Researcher: How can a nanobody grip a patch of ferrous iron transport protein A, from Burkholderiales, where hydrophobic side chains lie among arginines and a histidine?

Target: MRPEVSVPVTLDDALLRQPLQVDGIDVTGAPPEWATWLSDIGFVPGERVMLLHRAAMGGDPLVARIGLSTFALRRAEAACIQVSVPAGA

Starting nanobody: EVQLQASGGGLVQAGGSLRLSCAASGSFVDIYERAWYRQSPGKERELVAKSEDVGTYYADSVKGRFTISNDAAKNTVDLQMNSLKPEDTAVYYCNADGIIELPGHFATSDVWGQGTQVTVSS

Predicted starting complex, target first:
């Protein structure tokens, strides 16, 4: 197995089309209500996630796939979503 | 509200070329996935070509003959079809996934165009 490119800490740092999983949500420095909102739309620990797109001007918003759903997120929202490379790839 | 309009279909002899064009009406903030599909009589719709930020996919049956491209000046996604064969005869559909701006937030939208007939005679 060859090493992959660097592993992101948050979804905002992810490479496009990199398979990832959600580790959790950290809203330090963000509105606390985003924790519930992000969890409600599907960003929960263990769920598969992938960054699909960064808008051309400023990289905001992003598009992410979470499970079978697709959401547009602001960078600040994506920065709250902690991610890692899934085990056993 | 965003709509797609496909054009450029028609009748052509085998070995000929056509260029399909797909124009978006309305305003995407950005388009992150663009595709052409086709459907022949009695068959399921199949992906022909797809363009994403990180790459392009072509069905094996069209590789080397078809090219998907974006024309930012015209806000279109095009399919250049060269070396056409009778088996390429189908209704061709364009598809786009993009970001739209709604009050206070962004959303994604998956939009399809009406089909355009391509007929390749032997």
């Amino acid at each position: 197995m060859r090493p992959e490119v660097s592993v992101p800490v948050t979804l905002d740092d992810a490479l496009l089309r990199q398979p990832l999983q959600v580790d959790g949500i950290d809203v330090t420095g963000a509105p606390p209500e985003w924790a519930t909102w992000l969890s409600d739309i599907g960003f929960v620990p263990g769920e598969r996630v992938m960054l699909l797109h960064r808008a051309a001007m400023g990289g905001d918003p992003l598009v992410a796939r979470i499970g079978l759903s697709t959401f547009a997120l602001r960078r600040a929202e994506a920065a709250c979503i902690q991610v890692s490379v899934p085990a056993g790839a | 509200e965003v709509q797609l309009q496909a054009s450029g279909g028609g009748l052509v002899q085998a070995g000929g070329s056509l260029r399909l064009s797909c124009a978006a009406s309305g305003s995407f903030v950005d388009i992150y996935e663009r595709a052409w599909y086709r459907q022949s009589p009695g068959k399921e719709r199949e992906l022909v070509a797809k363009s994403e930020d990180v790459g392009t996919y072509y069905a094996d049956s069209v590789k080397g003959r078809f090219t998907i491209s974006n024309d930012a000046a015209k806000n279109t996604v095009d399919l250049q079809m060269n070396s056409l064969k009778p088996e390429d005869t189908a209704v061709y559909y364009c598809n786009a996934d993009g970001i739209i701006e709604l009050p206070g937030h962004f959303a994604t939208s998956d939009v399809w165009g009406q089909g355009t007939q391509v007929t390749v005679s032997s």

Modeller: It must cover nonpolar surface while accommodating those polar groups. All structures and binding effects here are computed, not measured. Numbering is sequential along each chain, not by antibody convention.

Researcher: The first mutant combines Y32→T, D53→Y, F106→N and T108→S. Binder Y32 rests on target H53 and V63, while D53 meets target L16 and hydrogen-bonds to H53. F106 covers target P61 and R74, and T108 covers V63 and A72.

Modeller: It is predicted to bind much more weakly, with no reliable pose. Losing two aromatic rings plausibly removes too much packing surface, though no single substitution can be blamed.

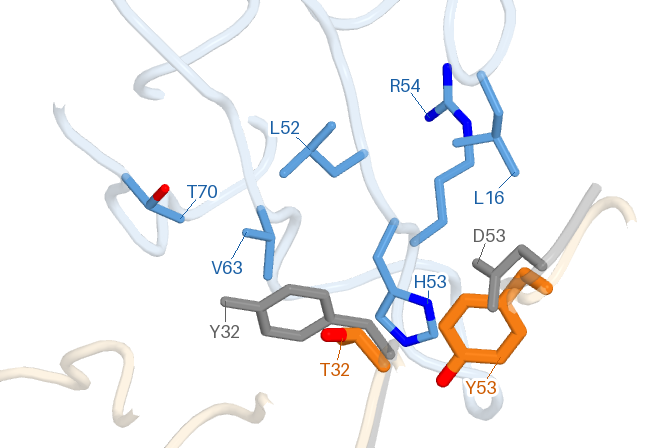
D53→Y and Y32→T on the earlier pose near target L16, H53 and V63, with old side chains gray, new ones orange and target residues blue. In every panel, a dashed line is a polar contact in that particular model; a bond that most other predictions lack is treated as absent in the text.

Researcher: What about Y32→F, E52→D, D53→E and F106→L? Binder E52 forms a salt bridge with target R17.

Modeller: The modelled interface deteriorates sharply, and the nanobody has no convincing placement. Both acids keep their charge but change reach, which may matter alongside the altered aromatics.

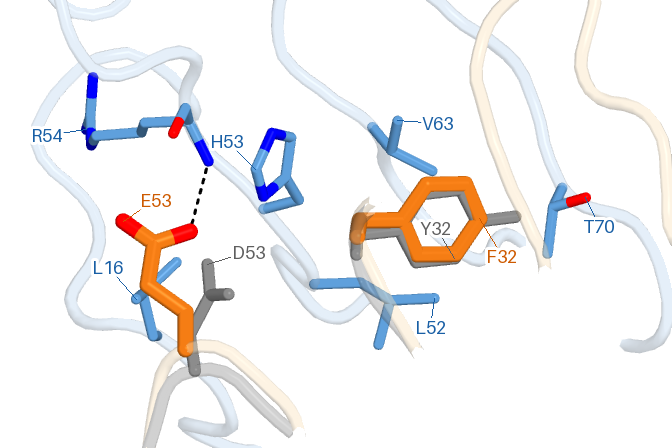
D53→E and Y32→F near target L16, H53 and V63.

Researcher: Take V54→T with I99→R. V54 lies against target L16 and R17, and I99 against target P61 and V63.

Modeller: These are expected to hurt badly, leaving the pose uncertain. A hydroxyl and a charge probably suit these largely nonpolar contacts poorly.

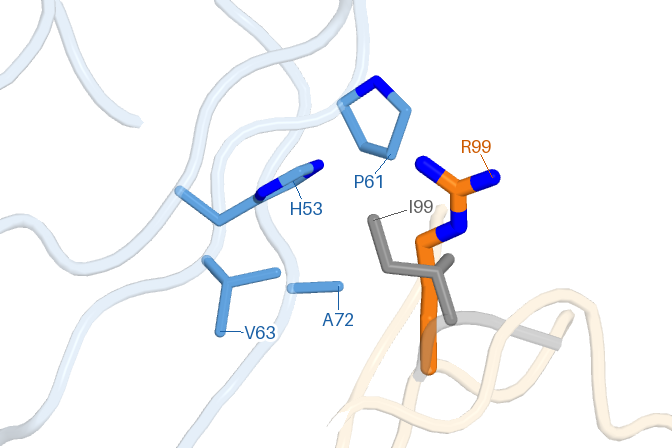
I99→R beside target P61 and V63.

Researcher: And H105→R with F106→Y? H105 only grazes target R74, while F106 covers it and P61.

Modeller: The modelled interface improves, so this becomes the working design. Y106 keeps both contacts and R105 remains peripheral. The binder's G104 backbone gains a hydrogen bond to target R74, although E52 stops packing against R17. Tyrosine may suit a partly polar site, but the pair shares the credit.

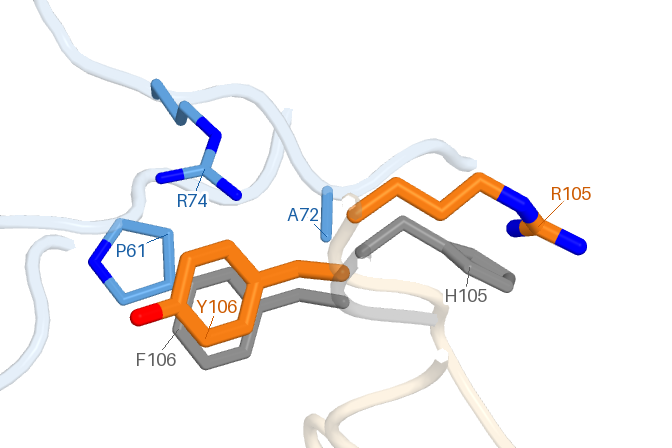
F106→Y and H105→R near target P61, A72 and R74.

Researcher: Next come V54→W, at the contact with target L16 and R17, and D97→K, at a position with no lasting contact.

Modeller: This mutant is predicted to bind more tightly, and both substitutions carry forward. W54 lies against target R17 and L52, while K97 still has no steady partner. A broad indole can cover both arginine and leucine, perhaps offsetting the loss of binder E52's salt bridge.

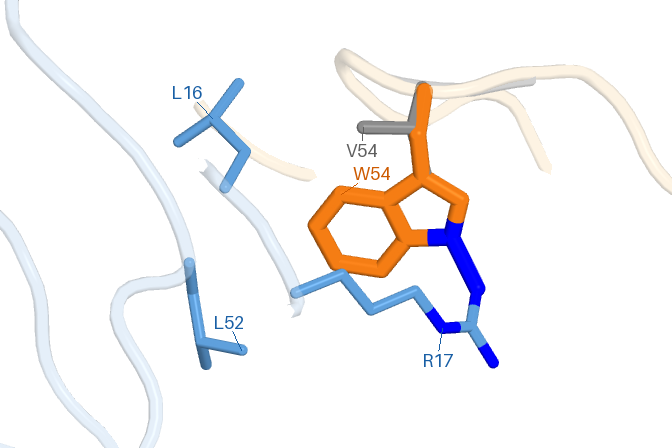
V54→W among target L16, R17 and L52.

Researcher: How about I31→R and I100→V? I31 brushes target H53, and I100 has no stable contact.

Modeller: Predicted binding is weaker. R31 still only brushes the histidine and V100 stays clear, so the contacts offer no explanation.

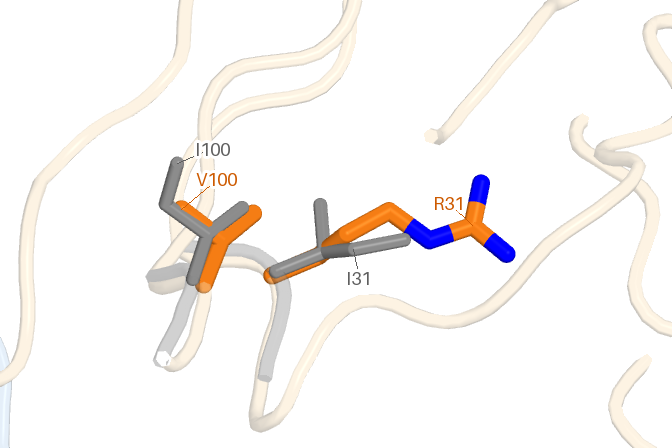
I31→R and I100→V, with no target residue close enough to draw.

Researcher: Consider G98→V, I100→V, A107→I and T108→V. The first two lack steady contacts, A107 skims target A72, and T108 now sits on target V63, T70, F71 and A72.

Modeller: Together they are expected to help, and all four enter the working design. V108 keeps those neighbours except F71, while V98, V100 and I107 contribute little or no contact. Binder Y106 gains target D60, and D30 loses target A55 and its hydrogen bond to the A56 backbone. Swapping threonine's hydroxyl for a methyl may suit this nonpolar strand surface, though that effect is not isolated.

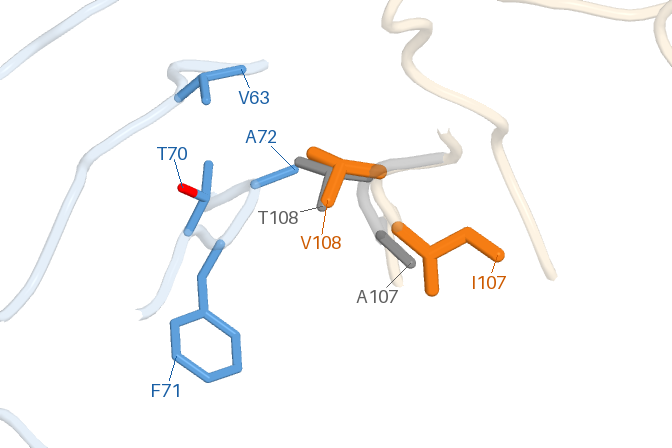
T108→V and A107→I beside target V63, T70, F71 and A72.

Researcher: What of G104→S and Y106→W? G104's backbone bonds to target R74, and Y106 spans target D60, P61 and R74.

Modeller: The modelled interface deteriorates. Those contacts all survive, and binder R105 even reaches target W37, so the cause is unclear.

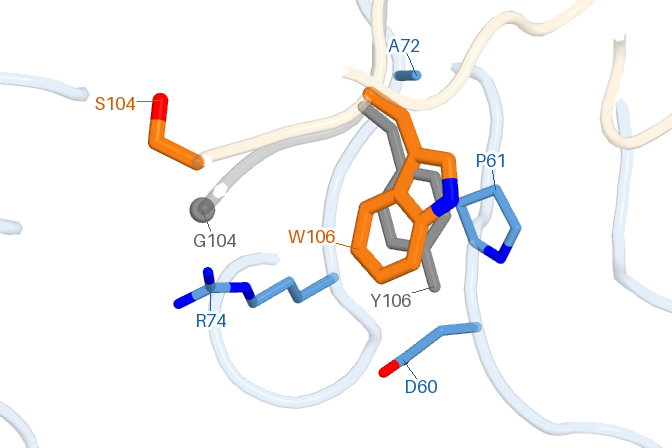
Y106→W and G104→S near target D60, P61 and R74.

Researcher: Suppose Y32→K and Y106→K replace the rings on target H53 and V63 and on target D60, P61 and R74.

Modeller: Much weaker binding is predicted, without a dependable pose. Lysine lacks a flat packing face, and its charge may be unwelcome beside target R74.

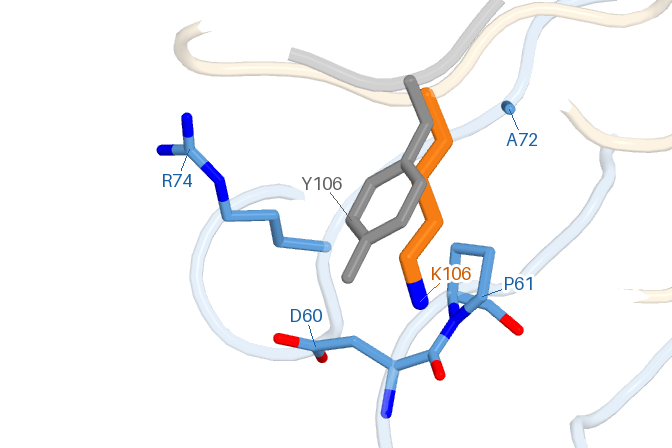
Y106→K on the earlier pose, near target D60, P61 and R74.

Researcher: And Y32→N with D53→L? Both binder residues contact target H53, the aspartate through a hydrogen bond.

Modeller: The pair is expected to hurt severely, and no trustworthy pose emerges. The histidine would lose its aromatic neighbour and a hydrogen-bond partner together.

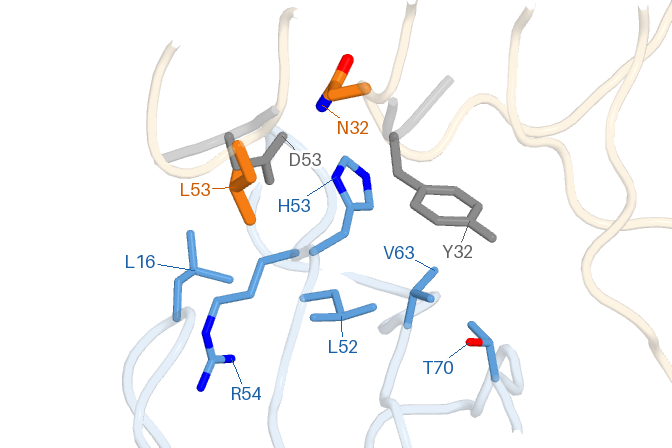
D53→L and Y32→N on the earlier pose, around target L16, H53 and V63.

Researcher: Y32→W and I99→A change two residues that share target V63, with Y32 also on H53 and I99 on P61.

Modeller: The modelled interface deteriorates greatly. W32 retains its partners, but A99 hardly reaches P61. Binder D53 stops packing on target H53 and V108 leaves V63, despite added contacts from V29, D30 and Y106. Alanine probably leaves a gap that the larger ring cannot fill.

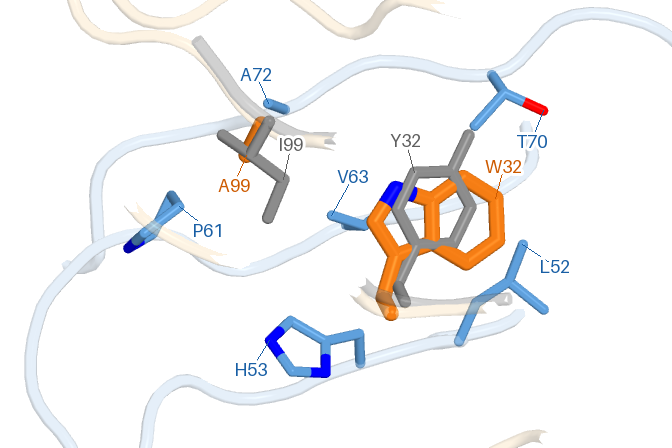
Y32→W and I99→A around target H53, P61 and V63.

Researcher: What happens with V29→A and Y106→G? V29 just reaches target P61, which Y106 covers along with D60 and R74.

Modeller: That mutant is predicted to bind far more weakly, with its placement unresolved. Glycine removes the whole ring and may loosen the loop, which seems the likelier cause.

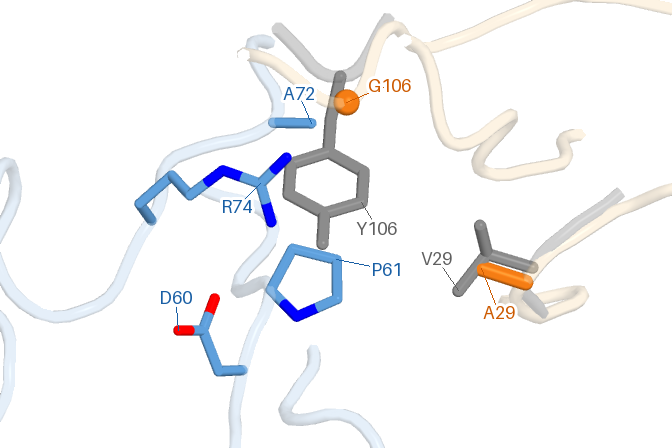
Y106→G and V29→A near target D60, P61 and R74.

Researcher: Take Y32→F and Y106→L, again at the tyrosines flanking target V63 and P61.

Modeller: They are expected to hurt. F32 keeps target H53 and V63, while L106 holds P61 and R74 and trades D60 for A72 and L73. Binder V29, D30 and I99 gain contacts, but V108 loses target V63. Hydrophobic bulk seems to preserve a pose without matching the tyrosines' fit.

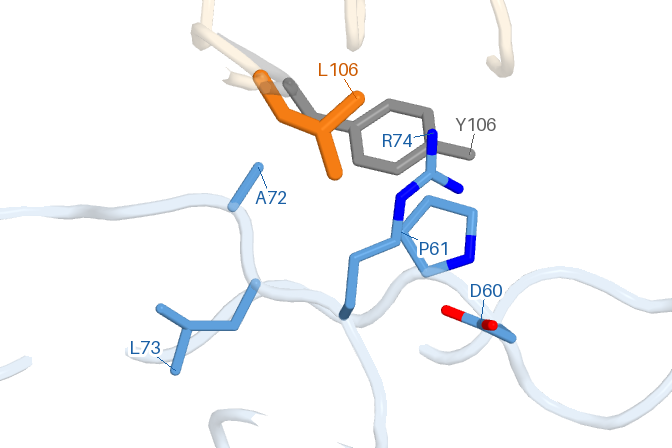
Y106→L among target D60, P61, A72, L73 and R74.

Researcher: Now Y32→F, D53→H, G104→R and V108→I. Y32 and D53 engage target H53, G104 bonds to target R74, and V108 covers target V63, T70 and A72.

Modeller: Predicted binding is much weaker. F32 and the R104 backbone preserve their contacts, but the binder's new histidine scarcely meets the target's, losing the hydrogen bond and L16. I108 trades target V63 for F71. These losses may outweigh new contacts from binder R105 and Y106.

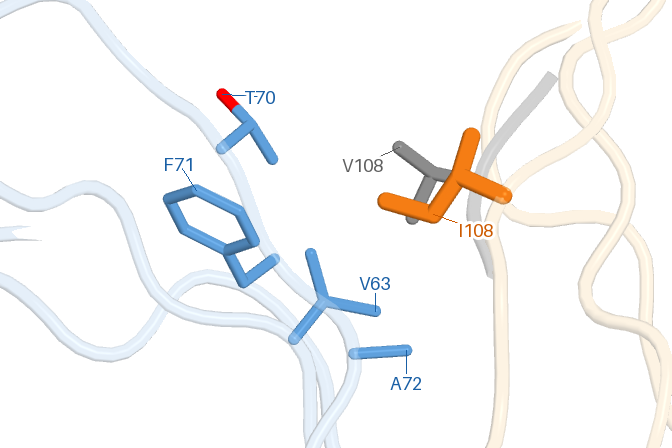
V108→I against target V63, T70, F71 and A72.

Researcher: How do D30→N, W54→I, G104→S and Y106→M fare? D30 hydrogen-bonds to target H53, W54 covers target R17 and L52, and the other two meet target R74.

Modeller: The modelled interface deteriorates markedly. N30 keeps its bond, I54 trades target L52 for L16, S104 disengages and M106 loses target D60. Binder E52 and E101 gain salt bridges to target R17 and R74 respectively, which apparently cannot make up for two lost rings and the backbone bond.

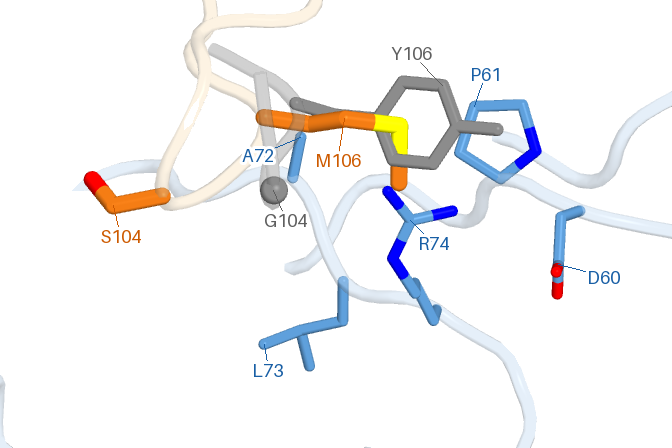
Y106→M and G104→S near target D60, P61 and R74.

Researcher: What about V29→I and Y106→T? Both sit by target P61, the valine only marginally.

Modeller: Far weaker binding is expected. I29 now packs against P61, while T106 meets target P61 and A72, hydrogen-bonds to R74 and loses D60. Binder E101 also pairs with R74. Here too, polar bonds seem a poor replacement for the ring.

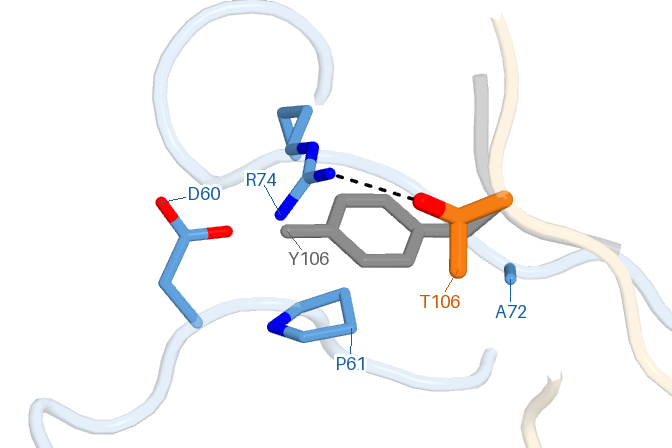
Y106→T beside target D60, P61, A72 and R74.

Researcher: And D53→Y with I107→L? D53 contacts target L16 and bonds to H53, while I107 skims target A72.

Modeller: This mutant is predicted to bind more weakly. Y53 keeps only L16, and L107 stays marginal, so losing the histidine interaction is the likely cost.

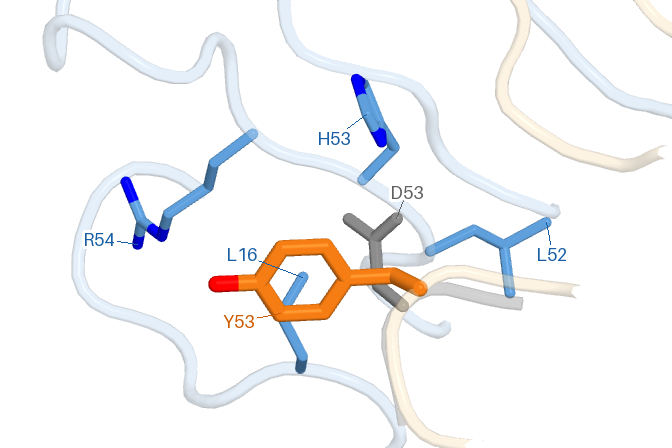
D53→Y near target L16 and H53.

Researcher: Which design comes out best, and what does this target want?

Modeller: The working design, carrying V54→W, D97→K, G98→V, I100→V, H105→R, F106→Y, A107→I and T108→V. It is predicted to bind much more tightly than the start, with moderate confidence in its interface.

Best design: EVQLQASGGGLVQAGGSLRLSCAASGSFVDIYERAWYRQSPGKERELVAKSEDWGTYYADSVKGRFTISNDAAKNTVDLQMNSLKPEDTAVYYCNAKVIVELPGRYIVSDVWGQGTQVTVSS

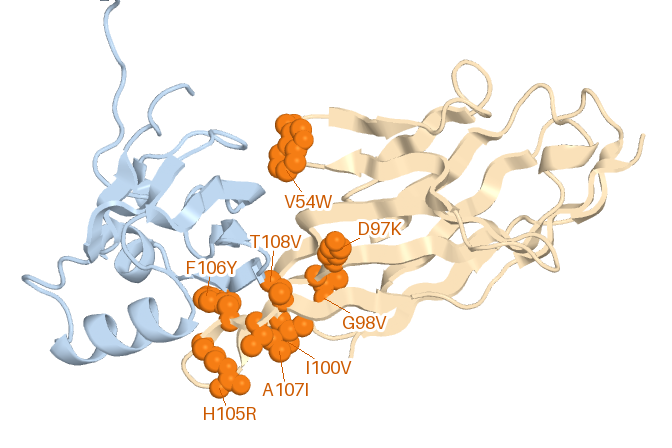
The whole final complex, with the target pale blue, the binder pale orange and side chains that differ from the start as orange spheres.

Modeller: The predictions favor aromatic cover at three binder positions: Y32 on target H53 and V63, W54 on target R17 and L52, and Y106 on target D60, P61 and R74. Branched hydrophobic side chains fill in, with I99 on target P61 and V63, and V108 on target V63, T70 and A72. Short acids at binder D30 and D53 hydrogen-bond to target H53, while the G104 backbone bonds to target R74.

They disfavor small or charged replacements at binder positions 32, 99 and 106, losing binder D53, and giving up rings for salt bridges. Since every mutant combines substitutions, these preferences for individual positions remain inferences.